Mutations in an antibody Fv modelled against a Nocardia DUF4351 domain-containing protein

Target sequence: MTGADRLRAEGRVEGRVEGRAEGRVEGEAKVLIRQITRKFGIPSAQVADTVRSAGTAQLELWADRILTATTLDEIFAP

Starting Fv, heavy and light variable domains: VH: QVQLVQSGAEVKKPGSSVKVSCKASGGNLSMLMVSWVRQAPGQGLEWMGGINQNFDEINYAQKFQGRVTITADESTSTAYMELSSLRSEDTAVYYCARVQEGTLGLAFWGQGTLVTVSS VL: DIVMTQSPDSLAVSLGERATINCKSSQSLFNEFVEDEALAWYQQKPGQPPKLLIYWASNRASGVPDRFSGSGSGTDFTLTISSLQAEDVAVYYCQQNVDTPSTFGQGTKVEIK

Folding the sequences together gives this model.
């Protein structure tokens, strides 16, 4: 295997790992948006964008809160 | 058992305004997502507008834009609809209705308020 | 605004027979967030407020008998009463909740033949 072949193989593996991480975050955001929609109605563009731009830690915190929240403010509170 | 109780029937002159109240009682029901629907005698249902306080949204059907105001007071679990510049064709039963969580469907309805507009 | 058109305007069906009501929308009722159709059906008897029967096109509301079912997607929807009972004589309405303003169909009156 040449050095060029090794670099191509490494690039493909790195691309798959990054794709899975991005897919996981997008999946978590999609699930949370669906839950918000079912519980509180069709969200504003601002709320949808807020969820889509959040990281995993934030999404998981909000996902825990929505289980018991009665208002949207309870979910997004600092 | 959730109930939506509306204010009583009203007789109004053309050009005046009416304000109908809708109070939730019984159970633990918020008034954050309320619609107002009217029905003229012998006619179908007509959506006038609604409020979703979860997203600070108030929306009106274009036909009523500029004449209708919808508000809610969560501290008293009461929603209001005010219709101004009344005409004879505004004679109808006015309903408040609340969405059931998870459905977007209007599962809880008030008893209706008859508003009669006559000269 | 999304126009909701019901057919027929009135329907006479024998007791125990199947009643079918159609509702067509001028635009798709698909909501991307839930991946489902924001279409509801209501029953209204004289002197009463409407009663929710079906939400999200095919889900029966609490307490609604199994003989009521909803189906359809996109722009074409159906309410079916599999075996009409005397208490099912009413006017039936479809409603879209995908876009503001929300809109109702004109109604379909169901009677006993």
């Amino acid at each position: 295997m040449t050095g060029a072949d090794r670099l191509r193989a490494e690039g493909r593996v790195e691309g798959r790992v990054e794709g899975r991480a991005e897919g996981r975050v997008e999946g978590e955001a999609k699930v949370l948006i669906r839950q918000i929609t079912r519980k509180f109605g069709i969200p504003s563009a601002q709320v949808a964008d807020t969820v889509r731009s959040a990281g995993t830690a934030q999404l998981e915190l909000w996902a825990d809160r929505i289980l018991t929240a009665t208002t949207l403010d309870e979910i997004f509170a600092p | 058992q959730v109930q939506l109780v509306q204010s009583g029937a009203e007789v109004k002159k053309p050009g005046s305004s009416v304000k109908v109240s809708c109070k939730a009682s019984g159970g633990n029901l918020s008034m954050l997502m309320v619609s107002w629907v009217r029905q003229a005698p012998g006619q179908g249902l007509e959506w006038m507008g609604g409020i979703n306080q979860n997203f600070d949204e108030i929306n009106y059907a274009q036909k009523f834009q500029g004449r209708v105001t919808i508000t809610a007071d969560e501290s008293t679990s009461t929603a209001y609809m005010e219709l101004s510049s009344l005409r004879s064709e505004d004679t109808a039963v006015y309903y408040c209705a609340r969405v059931q969580e998870g459905t977007l469907g209007l599962a809880f309805w008030g008893q209706g308020t008859l508003v009669t507009v006559s000269s | 605004d999304i126009v909701m058109t019901q057919s027929p305007d009135s329907l006479a069906v024998s007791l125990g027979e199947r009643a079918t009501i159609n509702c067509k929308s001028s635009q798709s009722l698909f909501n991307e967030f839930v991946e489902d159709e924001a279409l509801a059906w209501y029953q209204q008897k004289p002197g009463q407020p409407p009663k929710l029967l079906i939400y999200w096109a095919s889900n029966r509301a609490s307490g609604v008998p199994d003989r009521f079912s909803g189906s359809g997607s996109g722009t074409d929807f159906t309410l079916t009463i599999s075996s009409l009972q005397a208490e099912d004589v009413a006017v039936y309405y479809c409603q879209q909740n995908v876009d503001t303003p929300s809109t109702f169909g004109q109604g379909t009156k169901v009677e006993i033949k």

The site on the target, a DUF4351 domain-containing protein from Nocardia, centres on a helical stretch from Lys30 to Phe40 and the loop that follows through Gly41, Ile42 and Pro43. Leu72 lies alongside. In the starting design, the heavy chain meets the end of this helix and the loop, while light CDR-L1 lies along the helix and reaches target Ala48. Residues are numbered sequentially along each chain, not by an antibody convention.

All structures are computed, and each change in binding reflects how a prediction rates the mutant's interface, not a measurement. Each mutant is compared with its parent, the best design up to that point.

Mutating heavy glutamate 101 to tyrosine together with light phenylalanine 33 to glutamate reduces predicted binding. In the parent, heavy Glu101 rests against target Lys39, and light Phe33 covers target Ile33, Thr37, Ile42, Pro43 and Ala48. The mutant cannot be placed reliably on the target. A charge on that largely nonpolar patch is plausibly costly, but the effects of the two mutations cannot be separated.

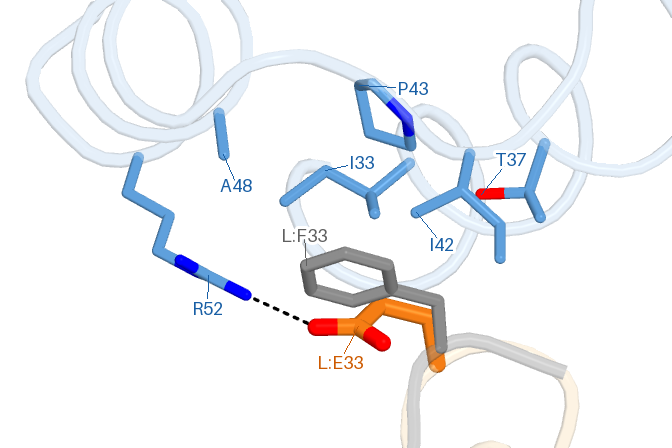
Light phenylalanine 33 to glutamate near target Ile33, Thr37, Ile42, Pro43, Ala48 and Arg52, with the old side chain gray, the new one orange and target residues blue. The close-ups each come from a single predicted structure, whose polar contacts are dashed; the text follows the consensus of the predictions, so the two can differ.

Heavy phenylalanine 55 to leucine is predicted to improve binding. The CDR-H2 phenylalanine touches target Ile36, Phe40, Gly41, Ile42, Pro43, Val47 and Leu72, whereas leucine keeps only Phe40, Gly41 and Leu72. Next door, heavy Asn54 gives up its hydrogen bond to the target Phe40 backbone, gains one to the Thr70 backbone and pairs main chain to main chain with Leu72. The smaller hydrophobic side chain may let the loop settle into these bonds. This mutant becomes the parent.

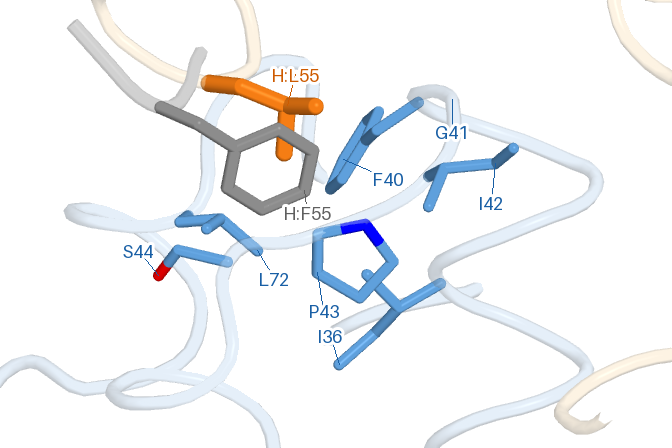
Heavy phenylalanine 55 to leucine, with target Phe40, Gly41, Leu72 and neighbouring residues.

With heavy glutamate 101 changed to aspartate, predicted binding is greatly reduced. Glutamate in CDR-H3 lies against target Lys39, but aspartate only grazes target Arg38, and heavy Asn54 loses its bond to target Thr70. Since the charge is the same, the longer side chain's reach appears to matter.

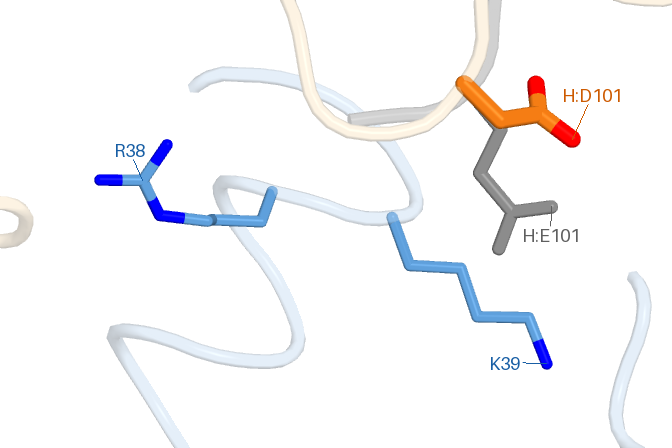
Heavy glutamate 101 to aspartate beside target Arg38 and Lys39.

Changing light aspartate 36 to glutamate improves predicted binding. The aspartate in CDR-L1 has no persistent contact with the target, while glutamate forms a salt bridge with target Arg38. The extra methylene probably brings the carboxylate within range of the arginine. The mutation is carried forward.

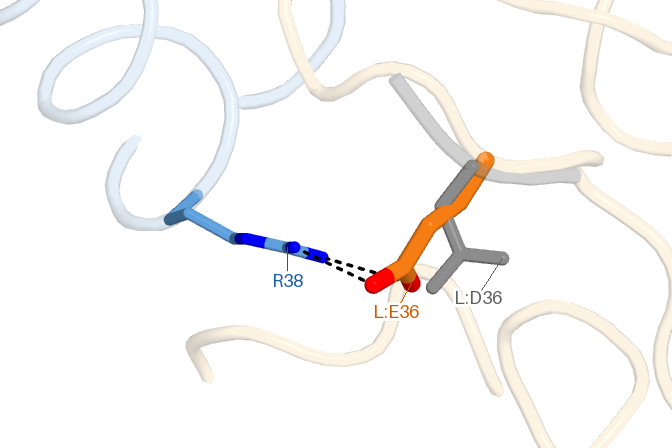
Light aspartate 36 to glutamate beside target Arg38.

Heavy leucine 32 to isoleucine is predicted to impair binding. In the parent, this CDR-H1 leucine touches target Thr70. Isoleucine does not hold that contact, and the hydrogen bond from heavy Asn54 to the same threonine also disappears. The two side chains are equal in size, so branching closer to the backbone may be what fits poorly.

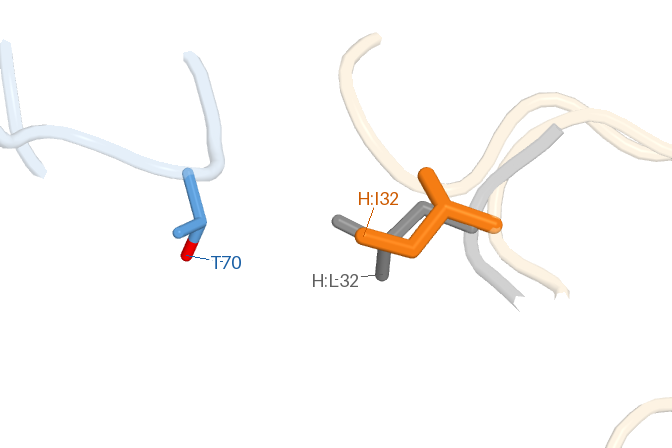
Heavy leucine 32 to isoleucine near target Thr70.

For light glutamate 35 to aspartate, predicted binding is essentially unchanged. The salt bridge to target Lys30 gives way to glancing contact with target Lys30 and Arg34. That bridge apparently contributes little, or a nearby negative charge serves about as well. The parent keeps glutamate.

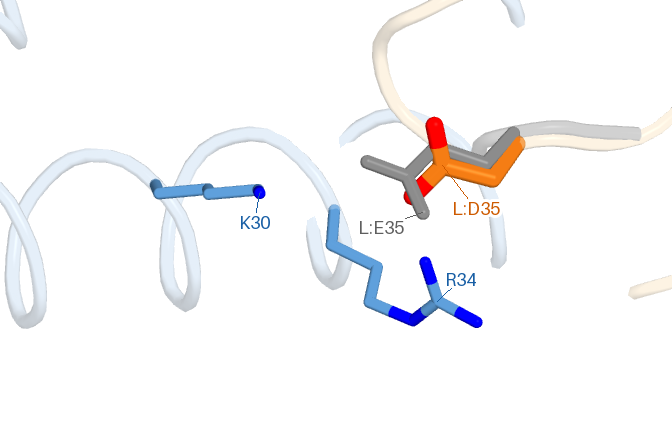
Light glutamate 35 to aspartate near target Lys30 and Arg34.

Replacing heavy glycine 102 with valine sharply reduces predicted binding. The glycine's main chain hydrogen-bonds to that of target Arg38, bringing CDR-H3 close to the helix. With valine, the position of the Fv on the target becomes uncertain. A branched side chain may crowd this approach or disfavor a backbone conformation open to glycine.

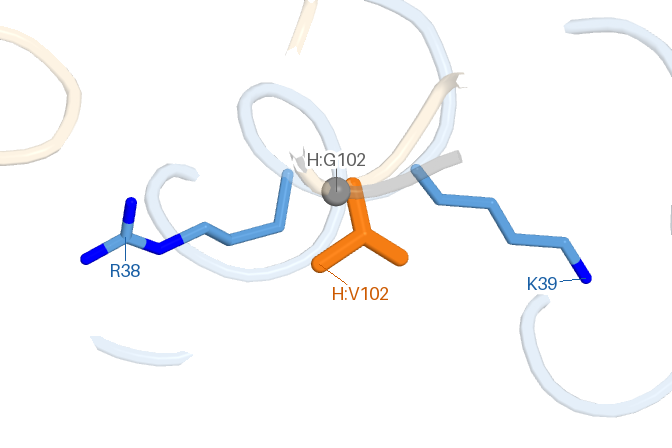
Heavy glycine 102 to valine near target Arg38 and Lys39, with the mutant superimposed on the parent's pose.

Heavy glutamate 101 to proline reduces predicted binding. Proline merely brushes target Arg38 and Lys39 in place of glutamate's firmer contact with Lys39, and heavy Met33 comes away from target Phe40. Like aspartate, proline seems to lack the necessary reach. Its smaller penalty, despite having no charge, suggests that charge is not the main requirement here.

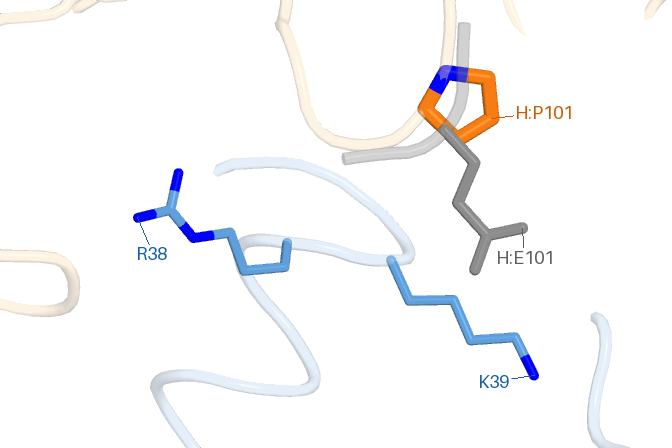
Heavy glutamate 101 to proline beside target Arg38 and Lys39.

The combination of light phenylalanine 33 to isoleucine and light valine 98 to alanine is predicted to impair binding. Isoleucine keeps target Pro43 and Ala48, trades Ile33 and Thr37 for Ile42, and makes a backbone hydrogen bond to Arg52. In CDR-L3, alanine loses valine's faint contact with target Ile42. Light Glu32 gains a backbone hydrogen bond and light Glu35 a salt bridge, both to target Arg52, and light Val34 reaches target Ile42. However, heavy Met33 leaves target Phe40, and heavy Asn54 loses its bonds to target Thr70 and Leu72. The Fv appears to shift at the heavy chain's expense, though neither mutation can be singled out.

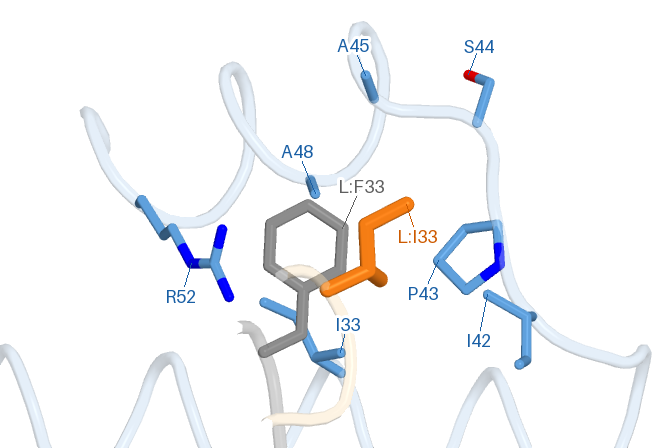
Light phenylalanine 33 to isoleucine near target Ile33, Ile42, Pro43, Ala48 and Arg52, with the parent superimposed on the mutant's pose.

When heavy glycine 102 is changed to aspartate, predicted binding is strongly reduced. The main-chain bond to target Arg38 survives, but heavy Met33 loses target Phe40 and heavy Asn54 loses target Thr70. Together with the valine result, this suggests that a side chain here disturbs the seating of the heavy chain, even when its charge complements the nearby basic residues.

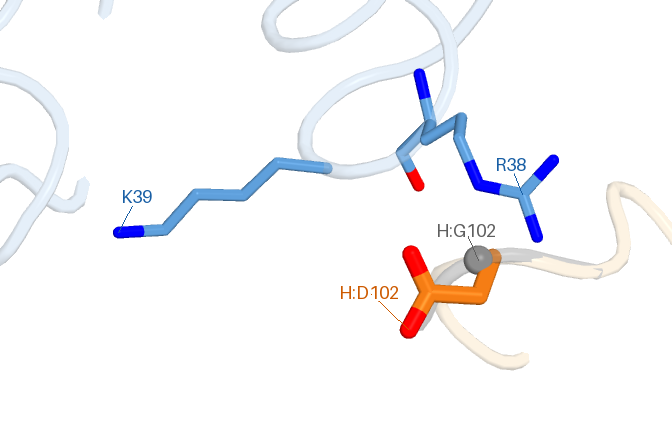
Heavy glycine 102 to aspartate beside target Arg38 and Lys39.

Heavy leucine 55 to glycine is predicted to impair binding severely. The side chain that meets target Phe40, Gly41 and Leu72 is removed, and no dependable arrangement of the complex emerges. Although leucine is preferred to the larger phenylalanine, the position evidently still needs hydrophobic bulk. Glycine may also loosen the loop.

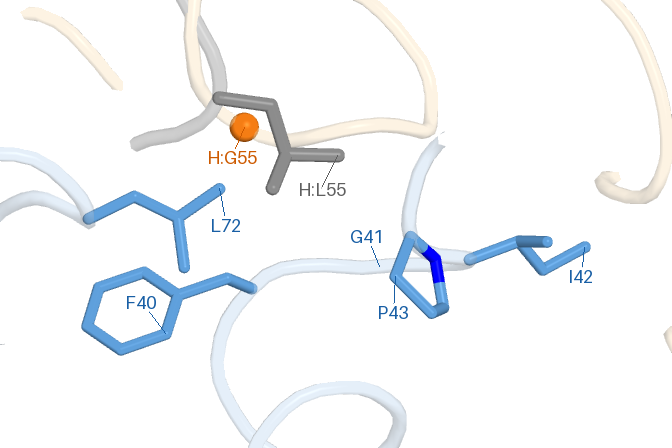
Heavy leucine 55 to glycine, with target Phe40, Gly41, Ile42, Pro43 and Leu72.

With light asparagine 31 to glutamine and light threonine 100 to asparagine, predicted binding is improved. Light residue 31 touches target Ile42 both before and after, and light residue 100, in CDR-L3, makes no lasting target contact in either form. Light Glu32 loses a salt bridge to target Arg52. These contacts do not explain the gain, and it cannot be assigned to one mutation. Both pass into the new parent.

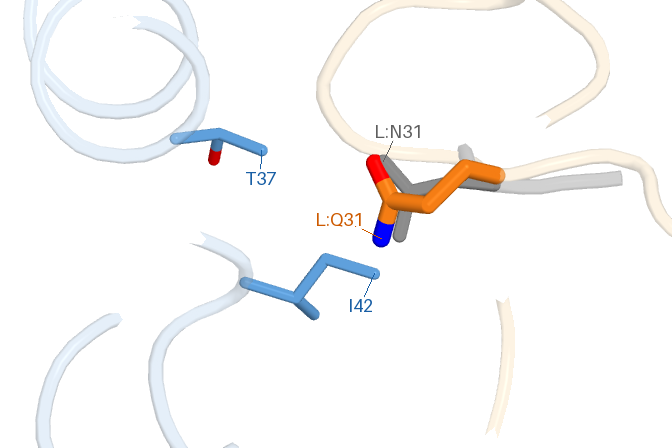
Light asparagine 31 to glutamine near target Thr37 and Ile42.

Light phenylalanine 33 to tyrosine leaves predicted binding about the same. Both rings cover target Ile33, Thr37, Ile42, Pro43 and Ala48. The aromatic ring seems to supply the fit, with the hydroxyl tolerated but adding no evident benefit. Phenylalanine is retained.

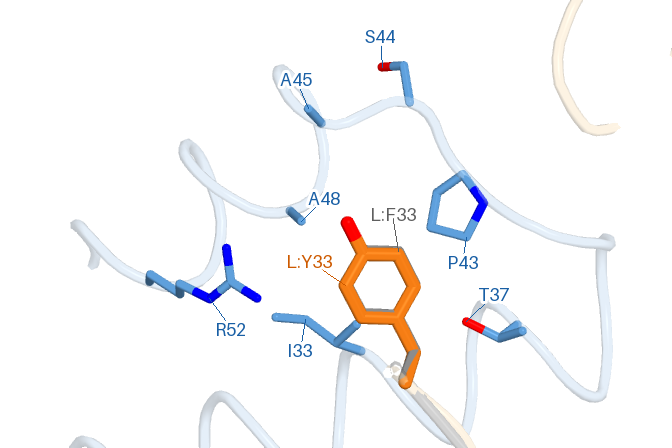
Light phenylalanine 33 to tyrosine among target Ile33, Thr37, Pro43, Ala48 and nearby residues.

On mutating heavy leucine 55 to aspartate, predicted binding is greatly reduced. Contact with target Phe40, Gly41 and Leu72 is replaced by a slight touch on Ser44. Heavy Asn52 loses its hydrogen bond to the target Phe40 backbone, and heavy Asn54 loses its bonds to target Thr70 and Leu72. A carboxylate is costly to bury against a nonpolar surface, which probably displaces CDR-H2 and its hydrogen bonds.

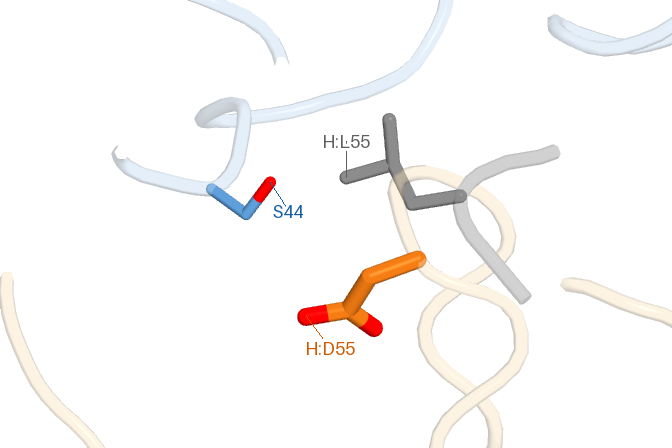
Heavy leucine 55 to aspartate near target Ser44, with the parent superimposed on the mutant's pose.

Pairing light phenylalanine 33 to tyrosine with light aspartate 99 to threonine leaves predicted binding effectively unchanged. Tyrosine again preserves the ring's contacts, and neither residue at light position 99 engages the target consistently. As tyrosine alone is neutral, the CDR-L3 charge appears dispensable. Neither mutation is kept.

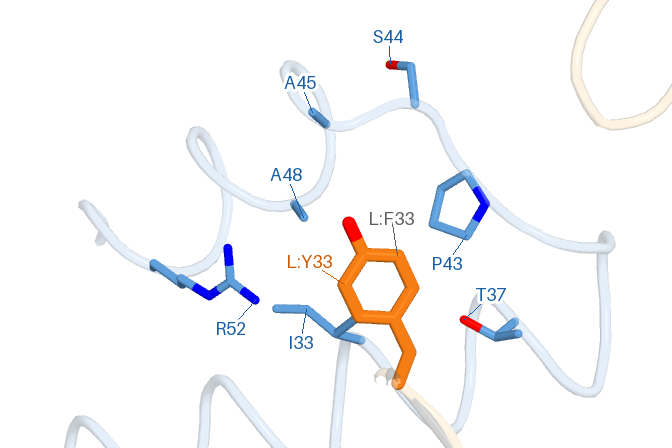
Light phenylalanine 33 to tyrosine, from the double mutant, with target Ile33, Thr37, Pro43, Ala48 and nearby residues.

Heavy glutamate 101 to aspartate together with light phenylalanine 33 to methionine is predicted to impair binding markedly. The parent uses these positions to contact target Lys39 and the patch around target Ile33 and Pro43, but the mutant has no well-defined placement. The aspartate alone carries a large penalty in an earlier parent and could account for this one, so little can be concluded about methionine.

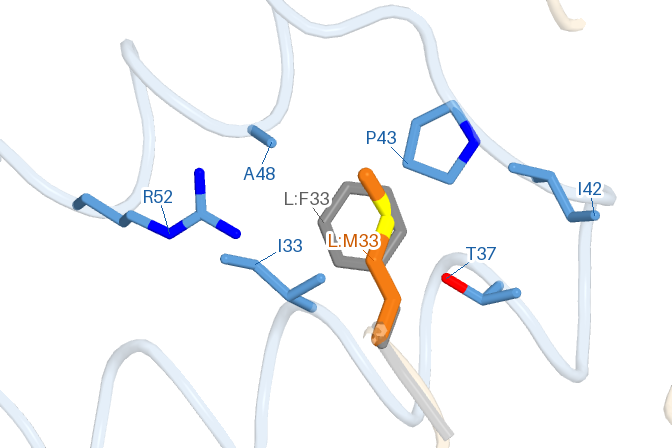
Light phenylalanine 33 to methionine near target Ile33, Thr37, Ile42, Pro43, Ala48 and Arg52.

For light phenylalanine 33 to tyrosine combined with light glutamate 35 to aspartate, predicted binding is about level with the parent. Tyrosine holds the same nonpolar patch, while aspartate exchanges the salt bridge to target Lys30 for marginal contact with target Lys30 and Arg34. This agrees with the neutral result of each mutation alone, and the parent stands.

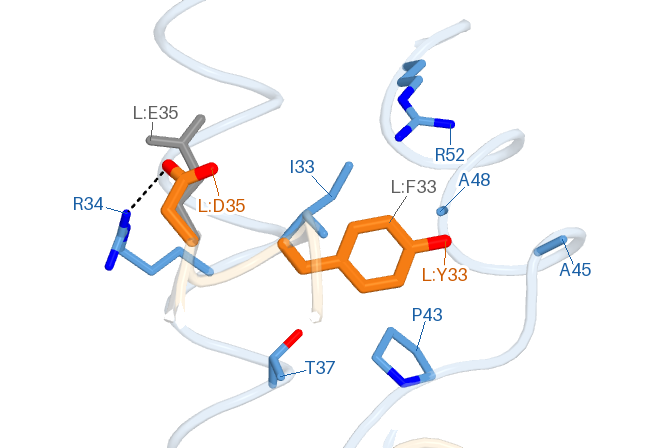
Light phenylalanine 33 to tyrosine and light glutamate 35 to aspartate, with target Ile33, Arg34, Thr37, Pro43 and nearby residues.

The best design carries heavy phenylalanine 55 to leucine, light aspartate 36 to glutamate, light asparagine 31 to glutamine and light threonine 100 to asparagine. Its predicted binding is greatly improved over the start, and its interface is modelled with confidence.

Final Fv: VH: QVQLVQSGAEVKKPGSSVKVSCKASGGNLSMLMVSWVRQAPGQGLEWMGGINQNLDEINYAQKFQGRVTITADESTSTAYMELSSLRSEDTAVYYCARVQEGTLGLAFWGQGTLVTVSS VL: DIVMTQSPDSLAVSLGERATINCKSSQSLFQEFVEEEALAWYQQKPGQPPKLLIYWASNRASGVPDRFSGSGSGTDFTLTISSLQAEDVAVYYCQQNVDNPSTFGQGTKVEIK

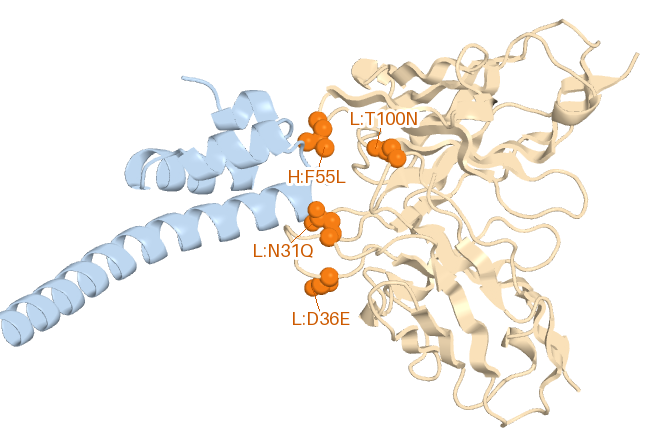
The whole final complex, with the target pale blue, the Fv pale orange and side chains that differ from the start as orange spheres.

On the heavy chain, the predictions favor a medium-sized hydrophobic residue at position 55, against target Phe40, Gly41 and Leu72. Leucine does better than phenylalanine, while glycine and aspartate do far worse. Around it, heavy Asn52 and Asn54 hydrogen-bond to the target backbone and heavy Met33 rests on target Phe40, and mutants that fare worse often lose some of these contacts. Leucine is preferred to isoleucine at heavy position 32. In CDR-H3, the favored residues are glutamate at 101, long enough to lie against target Lys39, and glycine at 102, close to the target Arg38 backbone.

On the light chain, the predictions favor glutamate at position 36 to reach target Arg38, and they accept phenylalanine or tyrosine at 33, over the patch around target Ile33, Thr37 and Pro43. Non-aromatic residues there appear only in double mutants, all with reduced predicted binding. Either acidic residue serves at light position 35, and light Gln31 and Asn100 are supported only as a pair. Overall, the predictions argue against removing or charging the hydrophobic side chain at heavy 55, shortening heavy 101, or adding bulk at heavy 102.